Mutating a minibinder against dihydroorotate dehydrogenase B

The target is the catalytic subunit of dihydroorotate dehydrogenase B (NAD(+)) from Eubacteriales.

Target sequence, possibly one domain of the subunit: MIVKLSPNVTSIVAVAEKVAEAGADALSMINTVLGMAIDIKKKRPVLGNVLGGLSGPAVKPVAVRVVWQVYQAVKLPIIGMGGITTAEDAIEFFLAGATAVAVGTANFINPRATMDVLKGIENYLHENGINEISELTGLAQKT

Starting minibinder: MSKFTMSLIVSEGNAKKLAKVAEDIFRERLKEEFGDGELIILVKEELKEKKKIKVVTFTYEKN

The two are predicted to dock like this:
């Protein structure tokens, strides 16, 4: 019988537990998922993509899952990041367990990206009768 | 473009602690990613309404 463990899932929770035991006050995740693009004409990396993982849409589902798993494992506040371009993206992080979210790099593509996300979050809170963001944190895990 | 922005969106009650953590993370990651250089980190705090939402914005500018 061969048991395969997911090193990404297992190592992230184990790291979170160790950091909590060491007396950390908060966790951030995912700080960076390094992505790469290669310019096939120049045969070299596209340098601006090193931080593209902070705002890349493919990163979001991975980051949300990590927040979900770590939220179950430790009691520390979580800053969720990775792939946030819309208010709905940010709300997924809150519902999964994030206390705060970080929106990056999208601003140089859409200079109003942060304000658009903020406005959509405000609308969501209003439409759902919620007074503040902290009420959302981990709500998708709540029973 | 040589400008990178990160904005933290958080409740007012959590903002002070988590903004400090986010600043430390952002500063550390930018130094690792881009190495030594001129870093301009601008902290902008916006208290936006009765929803008690705080936005803390950090801007990194490379030479």
């Amino acid at each position: 019988m061969i048991v395969k463990l997911s090193p990404n899932v297992t190592s992230i929770v184990a790291v979170a537990e160790k950091v909590a035991e060491a007396g950390a006050d908060a966790l951030s995740m995912i700080n960076t998922v390094l992505g790469m693009a290669i310019d096939i004409k120049k045969k070299r990396p596209v340098l601006g993509n090193v931080l593209g993982g902070l705002s890349g849409p493919a990163v979001k589902p991975v980051a949300v899952r990590v927040v979900w798993q770590v939220y179950q494992a430790v009691k520390l506040p979580i800053i969720g990041m990775g792939g946030i371009t819309t208010a709905e993206d940010a709300i997924e992080f809150f519902l999964a367990g994030a206390t705060a979210v970080a929106v990056g790099t999208a601003n140089f593509i859409n200079p109003r990206a942060t304000m658009d996300v903020l406005k959509g979050i405000e609308n969501y809170l209003h439409e759902n009768g919620i007074n503040e963001i902290s009420e959302l944190t981990g709500l998708a895990q709540k029973t | 473009m040589s400008k990178f922005t990160m904005s933290l969106i958080v409740s007012e009650g959590n903002a002070k602690k988590l903004a400090k953590v986010a600043e430390d993370i952002f500063r550390e990651r930018l130094k690792e990613e881009f190495g030594d250089g001129e870093l301009i980190i601008l902290v902008k705090e916006e208290l936006k309404e009765k929803k008690k939402i705080k936005v803390v914005t950090f801007t990194y500018e490379k030479n």

All complexes here are computer models, and the binding outcomes are predicted from them rather than measured.

Step 1. The predicted affinity conferred by I9K and E33L falls far below that of the starting design, which remains the reference. Binder Ile9 pairs its backbone with target Val101 and rests against target Val101, Val117 and Ile121, while binder Glu33 meets target Val50. The variant cannot be placed reliably, so its contacts are unknown. A charged lysine in that hydrophobic patch is a plausible cause, though the mutations are not separated.

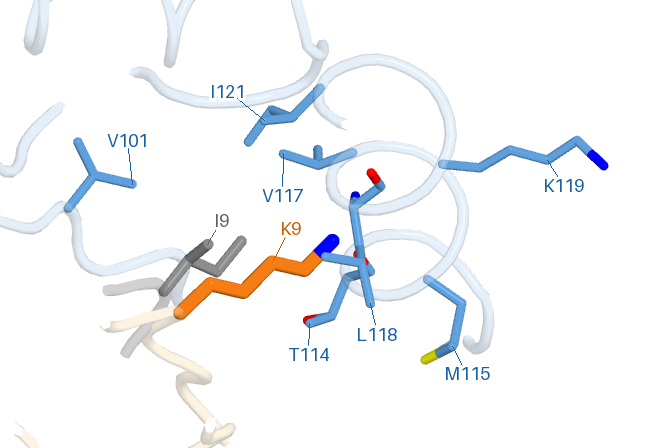
I9K laid onto the earlier design's pose, with the old side chain gray, the new one orange and target residues, including Val101, Val117 and Ile121, blue. The close-ups each come from a single predicted structure, whose polar contacts are dashed; the discussion ignores those that don't recur across predictions.

Step 2. The variant with I25W and R29M is predicted to be a stronger binder than the reference. On the binder helix, Ile25 only grazes target Ser28, and Arg29 target Asn31. Trp25 reaches target Leu54 and Met81 and hydrogen-bonds to Asn31, while Met29 settles against target Thr32 and Val50. Together they seem to fill a loosely fitted region with nonpolar surface. Both mutations are carried forward in the new reference.

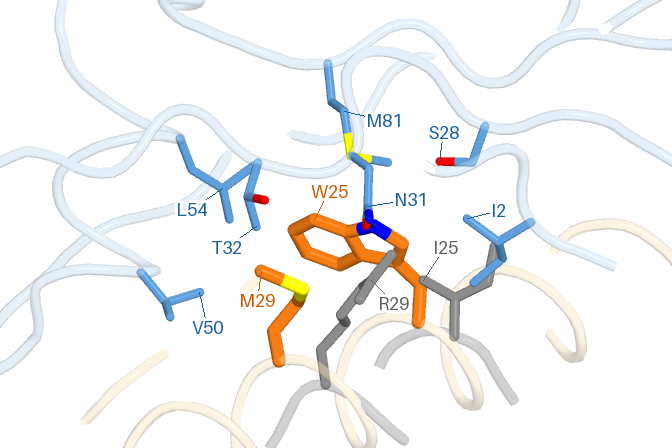
I25W and R29M with target Asn31, Thr32, Val50, Leu54 and Met81.

Step 3. F4Y and W25I are expected to render the binder less potent at binding the target than the reference. Position 4, on the binder's first strand, trades target Leu51 for Ala106. Ile25 meets target Ile2 and Ser28 in place of Asn31, Leu54 and Met81. This reference may depend on the tryptophan's reach, although F4Y could contribute.

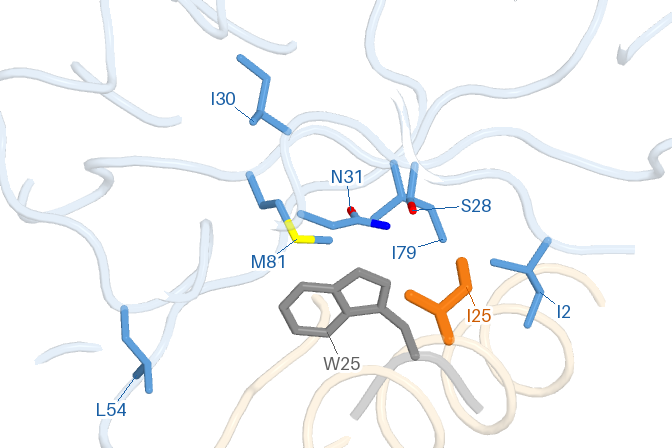
W25I with target Ile2, Ser28, Asn31, Leu54 and Met81.

Step 4. Assuming the binder acquires E32K and K51A, the modelled complex is about as stable as before. Helix position 32 makes no lasting target contact with either charge. In a binder loop, Ala51 gives up the lysine's hydrogen bond to the target Ile130 backbone and most of its contact with Leu125 and Asn131. New contacts elsewhere, including binder Lys52 with target Glu132, may compensate. Neither mutation is kept.

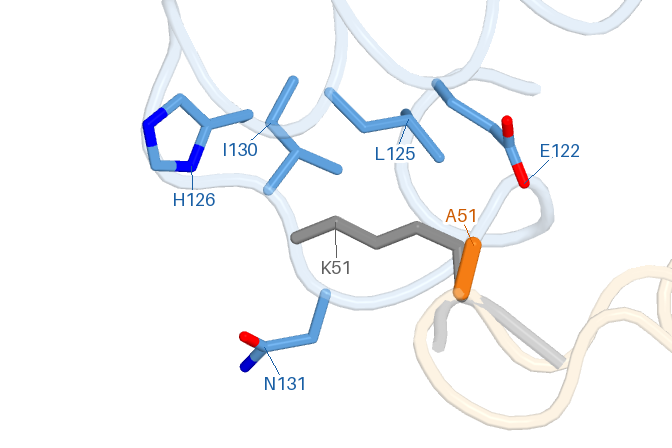
K51A with target Leu125, Ile130 and Asn131.

Step 5. Relative to the reference, L8V and L18I make the design a far poorer binder in the prediction. On the first strand, Leu8 lies against target Ile79 and Ala100, whereas the shorter valine hardly reaches the surface. On the helix, Ile18 keeps target Ile79 but loses Pro77 and Thr99. Side chains that branch close to the backbone apparently cover this shared patch less well than the leucines.

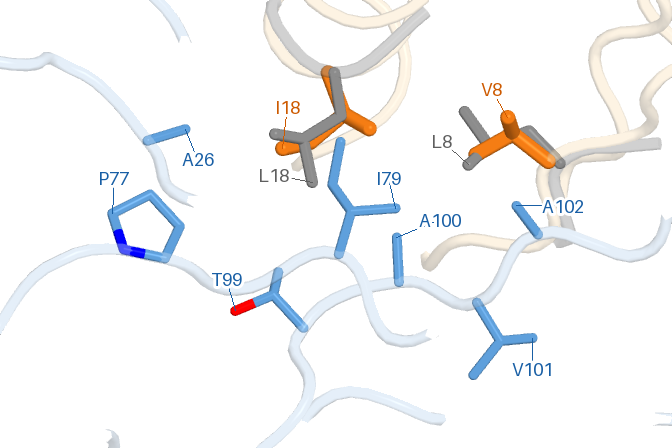
L8V and L18I with target Pro77, Ile79, Thr99 and Ala100.

Step 6. Consider I9R and F26I. Relative to the reference, the computed affinity is sharply lowered. No dependable binding arrangement emerges. Binder Phe26 only brushes target Leu51, while binder Ile9 sits against target Val101 and Ile121. As in step 1, burying a charge at position 9 is the likely problem, though Phe26 might also support the binder's own fold.

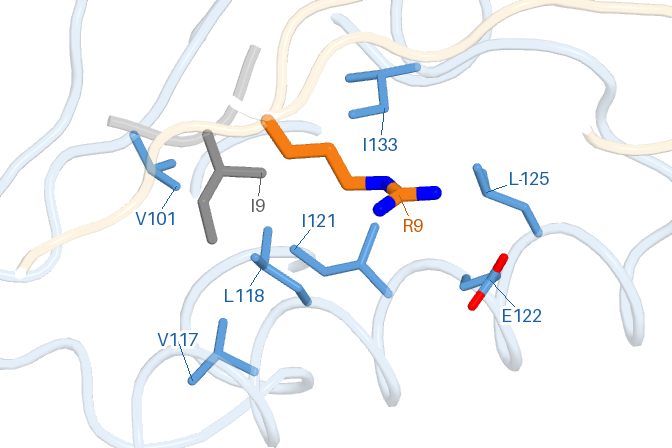
I9R with target Val101, Val117, Leu118 and Ile121.

Step 7. The predicted affinity conferred by S11N and V21M trails that of the reference by a wide margin. Asn11, like the serine, stays at the fringe of the interface. On the helix, Met21 leaves target Ile79 for Ile2 and Asp25, and binder Thr5 loses its hydrogen bonds to target Thr105. The longer side chain may change how the helix sits and so disturb the strand pairing.

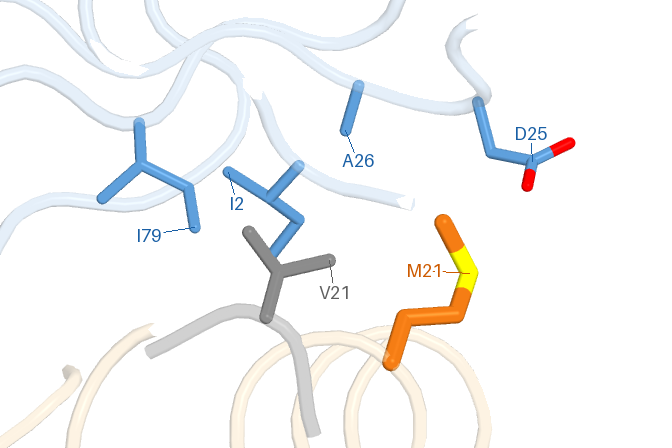
V21M with target Ile2, Asp25, Ala26 and Ile79.

Step 8. The variant with E33W and I53L is modelled as a much weaker binder than the reference. Leu53, on the third strand, retains target Leu118 and Ile133. Trp33 meets target Leu34 and Leu51 but forfeits the glutamate's hydrogen bonds to the target backbone at Gly48 and Val50. Binder Thr5 again loses its bonds to target Thr105. The contacts point more toward position 33, without isolating it.

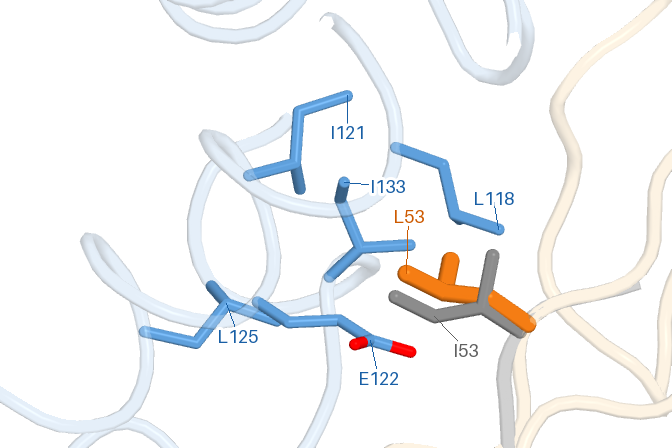
I53L with target Leu118, Ile121 and Ile133.

Step 9. K3F and W25Q are predicted to leave the binder less potent at binding than the reference. Phe3 adds a backbone hydrogen bond to target Asn107. Gln25 hydrogen-bonds to target Ser28 and Asn31 but loses Leu54 and Met81, and binder Glu33 lets go of target Gly48. The added polar bonds seem not to repay what the helix loses.

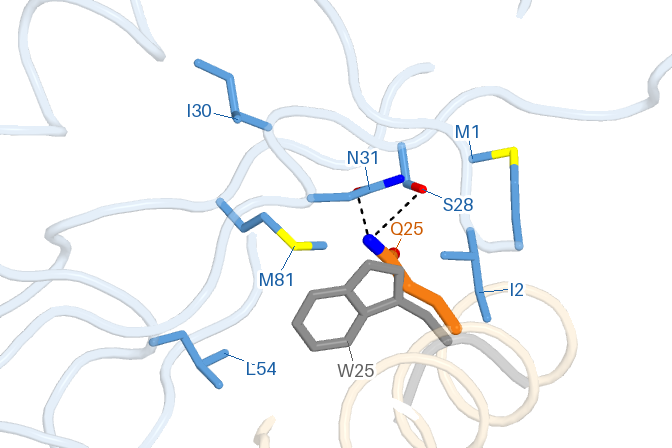
W25Q with target Ser28, Asn31, Leu54 and Met81.

Step 10. If the binder acquires L18F and M29I, the complex is expected to be far less stable. Phe18 keeps the leucine's partners and adds target Ala100, but binder Leu8 loses target Ile79. Ile29 meets target Lys4 instead of Thr32 and Val50. The ring may crowd the patch it shares with Leu8, or isoleucine may lack the methionine's reach.

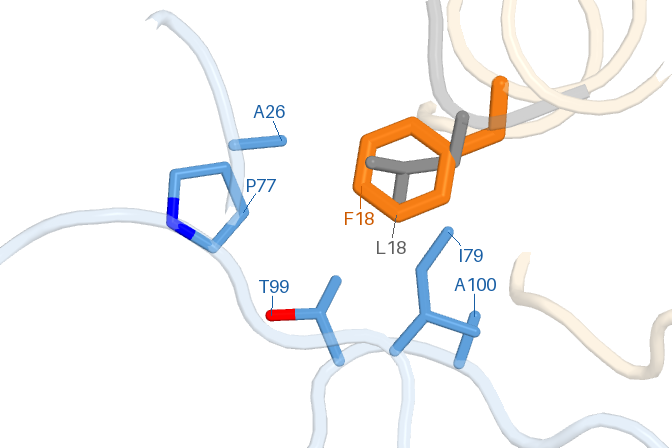
L18F with target Pro77, Ile79, Thr99 and Ala100.

Step 11. Relative to the reference, M6I and V21I make the design a much poorer predicted binder. Met6, on the first strand, rests on target Ala102, which Ile6 scarcely reaches. Ile21 moves from target Ile79 to Ile2, and binder Thr5 loses its bonds to target Thr105. A long, flexible side chain may be needed to reach a residue as small as alanine, although V21I could share the blame.

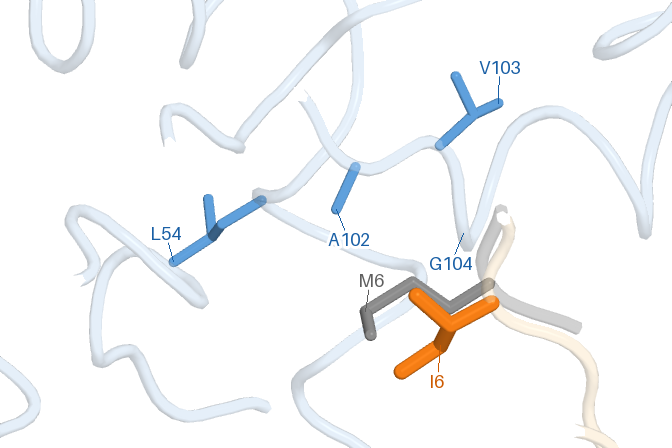
M6I with target Ala102, Val103 and Gly104.

Step 12. Consider V10T and W25I. The modelled affinity is lowered relative to the reference. On the first strand, Thr10 keeps target Ala100 and adds a hydrogen bond to the target Thr99 backbone. Ile25 exchanges the tryptophan's partners for target Ile2, Lys4 and Ser28, and binder Met29 loses target Val50. The cost appears to lie along the helix.

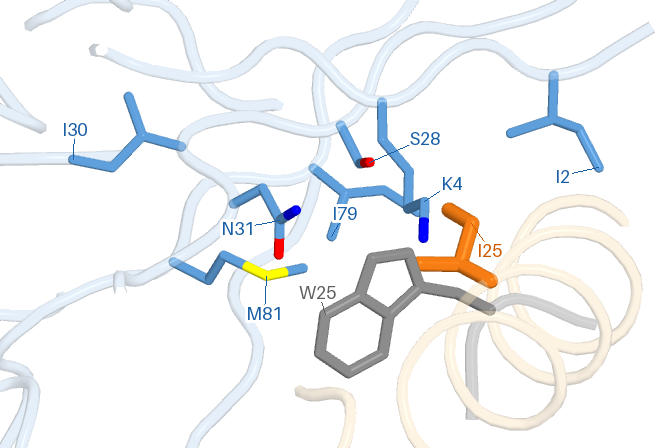
W25I with target Ile2, Lys4, Ser28, Asn31 and Met81.

Step 13. The computed affinity conferred by M6K and M29I lags far behind that of the reference. Lys6 meets target Gly104 instead of Ala102, and Ile29 again leaves target Thr32 and Val50 for Lys4. The whole binder shifts, and its Ser7 no longer lies snugly against target Thr114. A charge probably suits the nonpolar site of Met6 poorly, but M29I also features in the large drop of step 10.

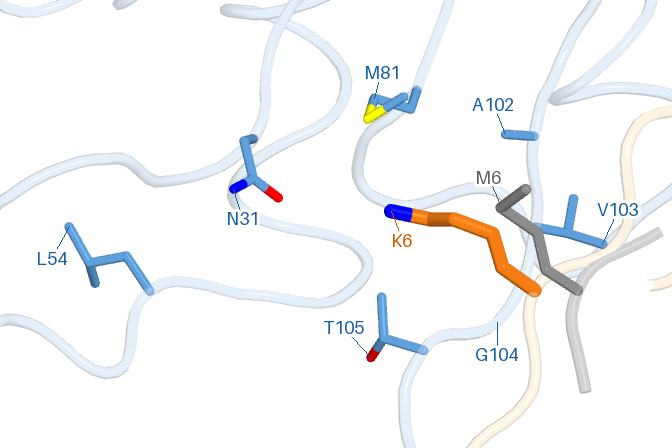
M6K with target Leu54, Met81, Ala102 and Gly104.

Step 14. The variant with K3R and W25I is predicted to be a weaker binder than the reference. Arg3 gains a backbone hydrogen bond to target Asn107, while Ile25 is left with target Ile2 in place of Asn31, Leu54 and Met81. Every replacement of Trp25 so far accompanies a decline, which suggests that the large ring matters in this reference.

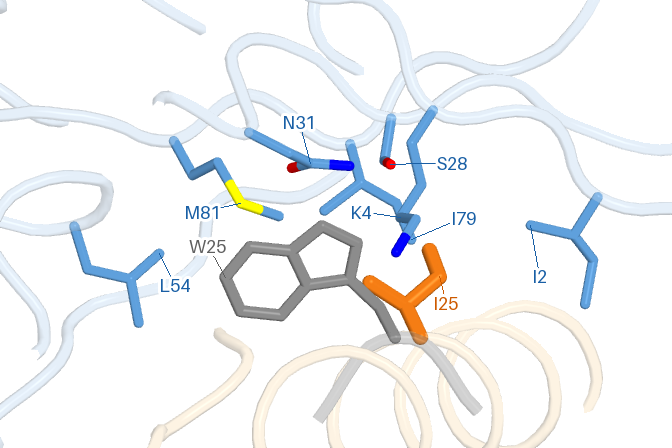
W25I with target Ile2, Asn31, Leu54 and Met81.

Step 15. K3E and E33L are expected to render the binder far less potent at binding than the reference. Position 3 remains marginal to the interface. Leu33 touches target Val50, but its side chain cannot hydrogen-bond to the backbone of that loop. Binder Thr5 also loses its bonds to target Thr105. With steps 1 and 8, this hints that a hydrophobic residue is unsuitable at position 33, though none is tested alone.

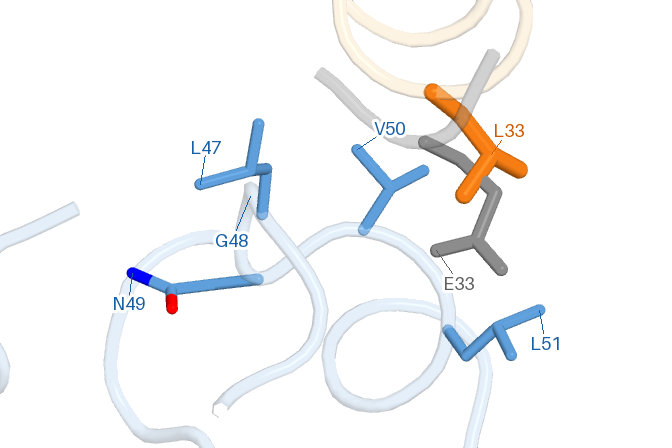
E33L with target Gly48, Asn49, Val50 and Leu51.

Step 16. Assuming the binder acquires S11P and K51Y, the modelled complex is more stable. Where Ser11 only skims target Ile133, Pro11 fits against target Thr99, Ile133 and Ser134. Tyr51 keeps target Leu125 and Asn131, adds Glu122 and His126, and pairs its backbone with Ile133, replacing the lysine's bond to Ile130. The rings plausibly give broad, fairly rigid surfaces to this edge of the site. Binder Lys3 also gains a backbone bond to target Asn107. Both mutations enter the new reference.

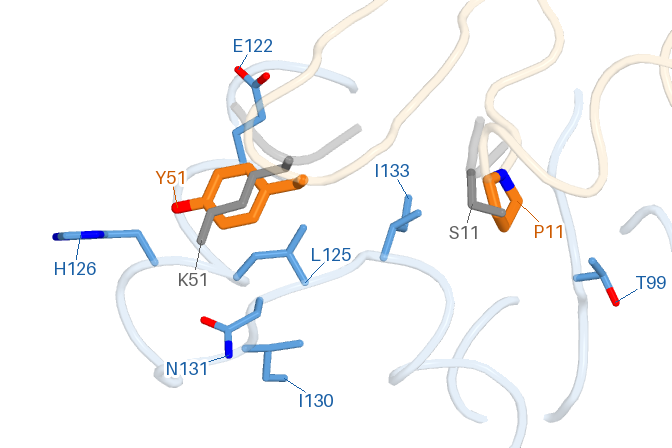
S11P and K51Y with target Thr99, Glu122, Leu125, His126, Asn131 and Ile133.

Step 17. Relative to this reference, F4Y and W25I make the design a roughly equivalent binder in the prediction. Position 4 has little contact either way. Ile25 loses target Leu54 but retains Lys4 and Met81 and adds Ser28. The same pair is unfavorable in step 3, so the retained Met81 contact, or the support of Pro11 and Tyr51, may make tryptophan less necessary. The reference is unchanged.

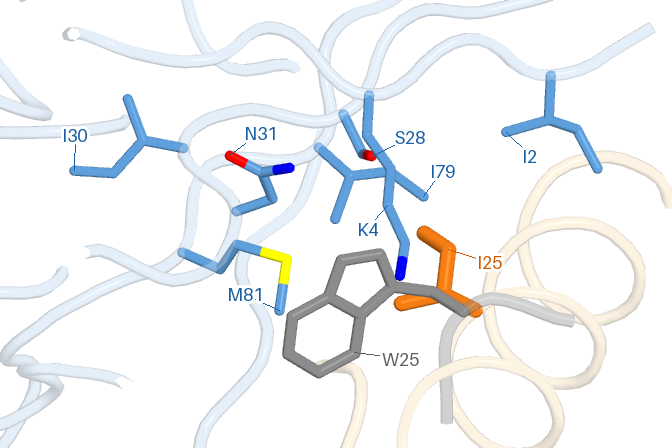
W25I with target Lys4, Ser28 and Met81.

Step 18. Consider W25I and E33R. The predicted affinity is neither appreciably raised nor lowered relative to the reference. Ile25 keeps target Met81, while Arg33 loses the hydrogen bond to target Gly48 and only grazes Leu51. The contacts do not explain why these losses cost so little. Neither mutation is kept.

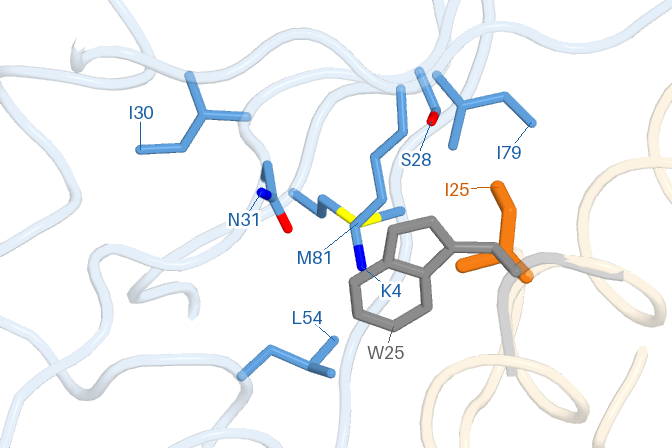
W25I with target Lys4, Leu54 and Met81.

Step 19. The modelled affinity conferred by K17H and A22Y trails that of the reference. On the helix, His17 meets target Asp25 as the lysine does. Tyr22 reaches target Ile79, Met81 and Ala102, well beyond the alanine, but binder Met6 loses Ala102, and binder Lys3 and Thr5 lose their backbone pairing with target Asn107 and Thr105. The bulky ring may wedge the first strand away, and losing the positive charge beside Asp25 could also matter.

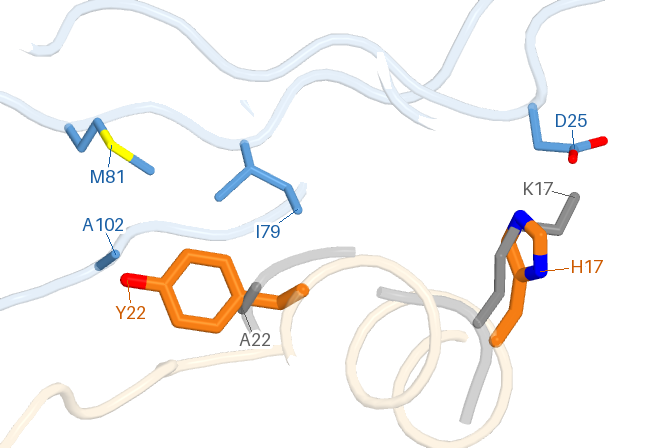
K17H and A22Y with target Asp25, Ile79, Met81 and Ala102.

The best design overall is the reference from step 16, carrying S11P, I25W, R29M and K51Y. It is predicted to bind far better than the start, and its interface is modelled with confidence.

Final sequence: MSKFTMSLIVPEGNAKKLAKVAEDWFREMLKEEFGDGELIILVKEELKEKYKIKVVTFTYEKN

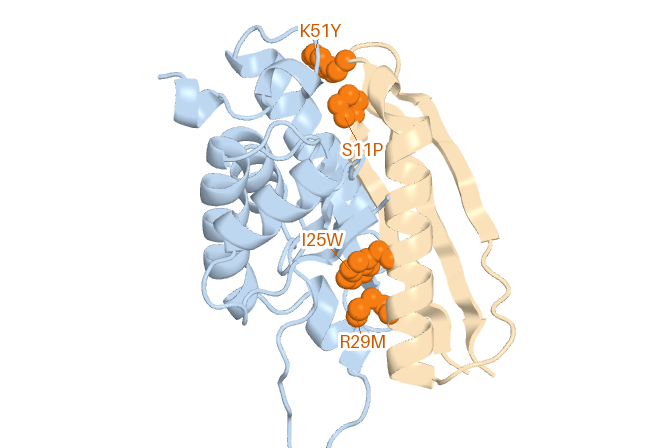
The final complex, with the target pale blue, the binder pale orange and the side chains of S11P, I25W, R29M and K51Y as orange spheres.

The predictions favor a binder strand that pairs with the target backbone, joining binder positions 3, 5, 7 and 9 to target Asn107, Thr105, Val103 and Val101. Since the mutations come in pairs, individual side-chain preferences are inferences. The core appears to want closely fitted hydrophobic residues: binder Met6 on target Ala102, binder Ile9 on target Val101 and Ile121, and binder Leu8, Leu18 and Val21 around target Ile79.

Around that core, the models favor binder Trp25 with Met29, placing nonpolar bulk near target Leu54 and Met81, and binder Pro11 with Tyr51, placing rings against target Ile133 and Leu125. With the latter pair present, isoleucine at 25 and arginine at 33 are tolerated. The predictions argue against positive charge at binder positions 6 and 9, changes of size or branching in the core, isoleucine at 29, hydrophobic replacements for Glu33, and extra bulk at 21 or 22 that gains local contact while the strand pairing loosens.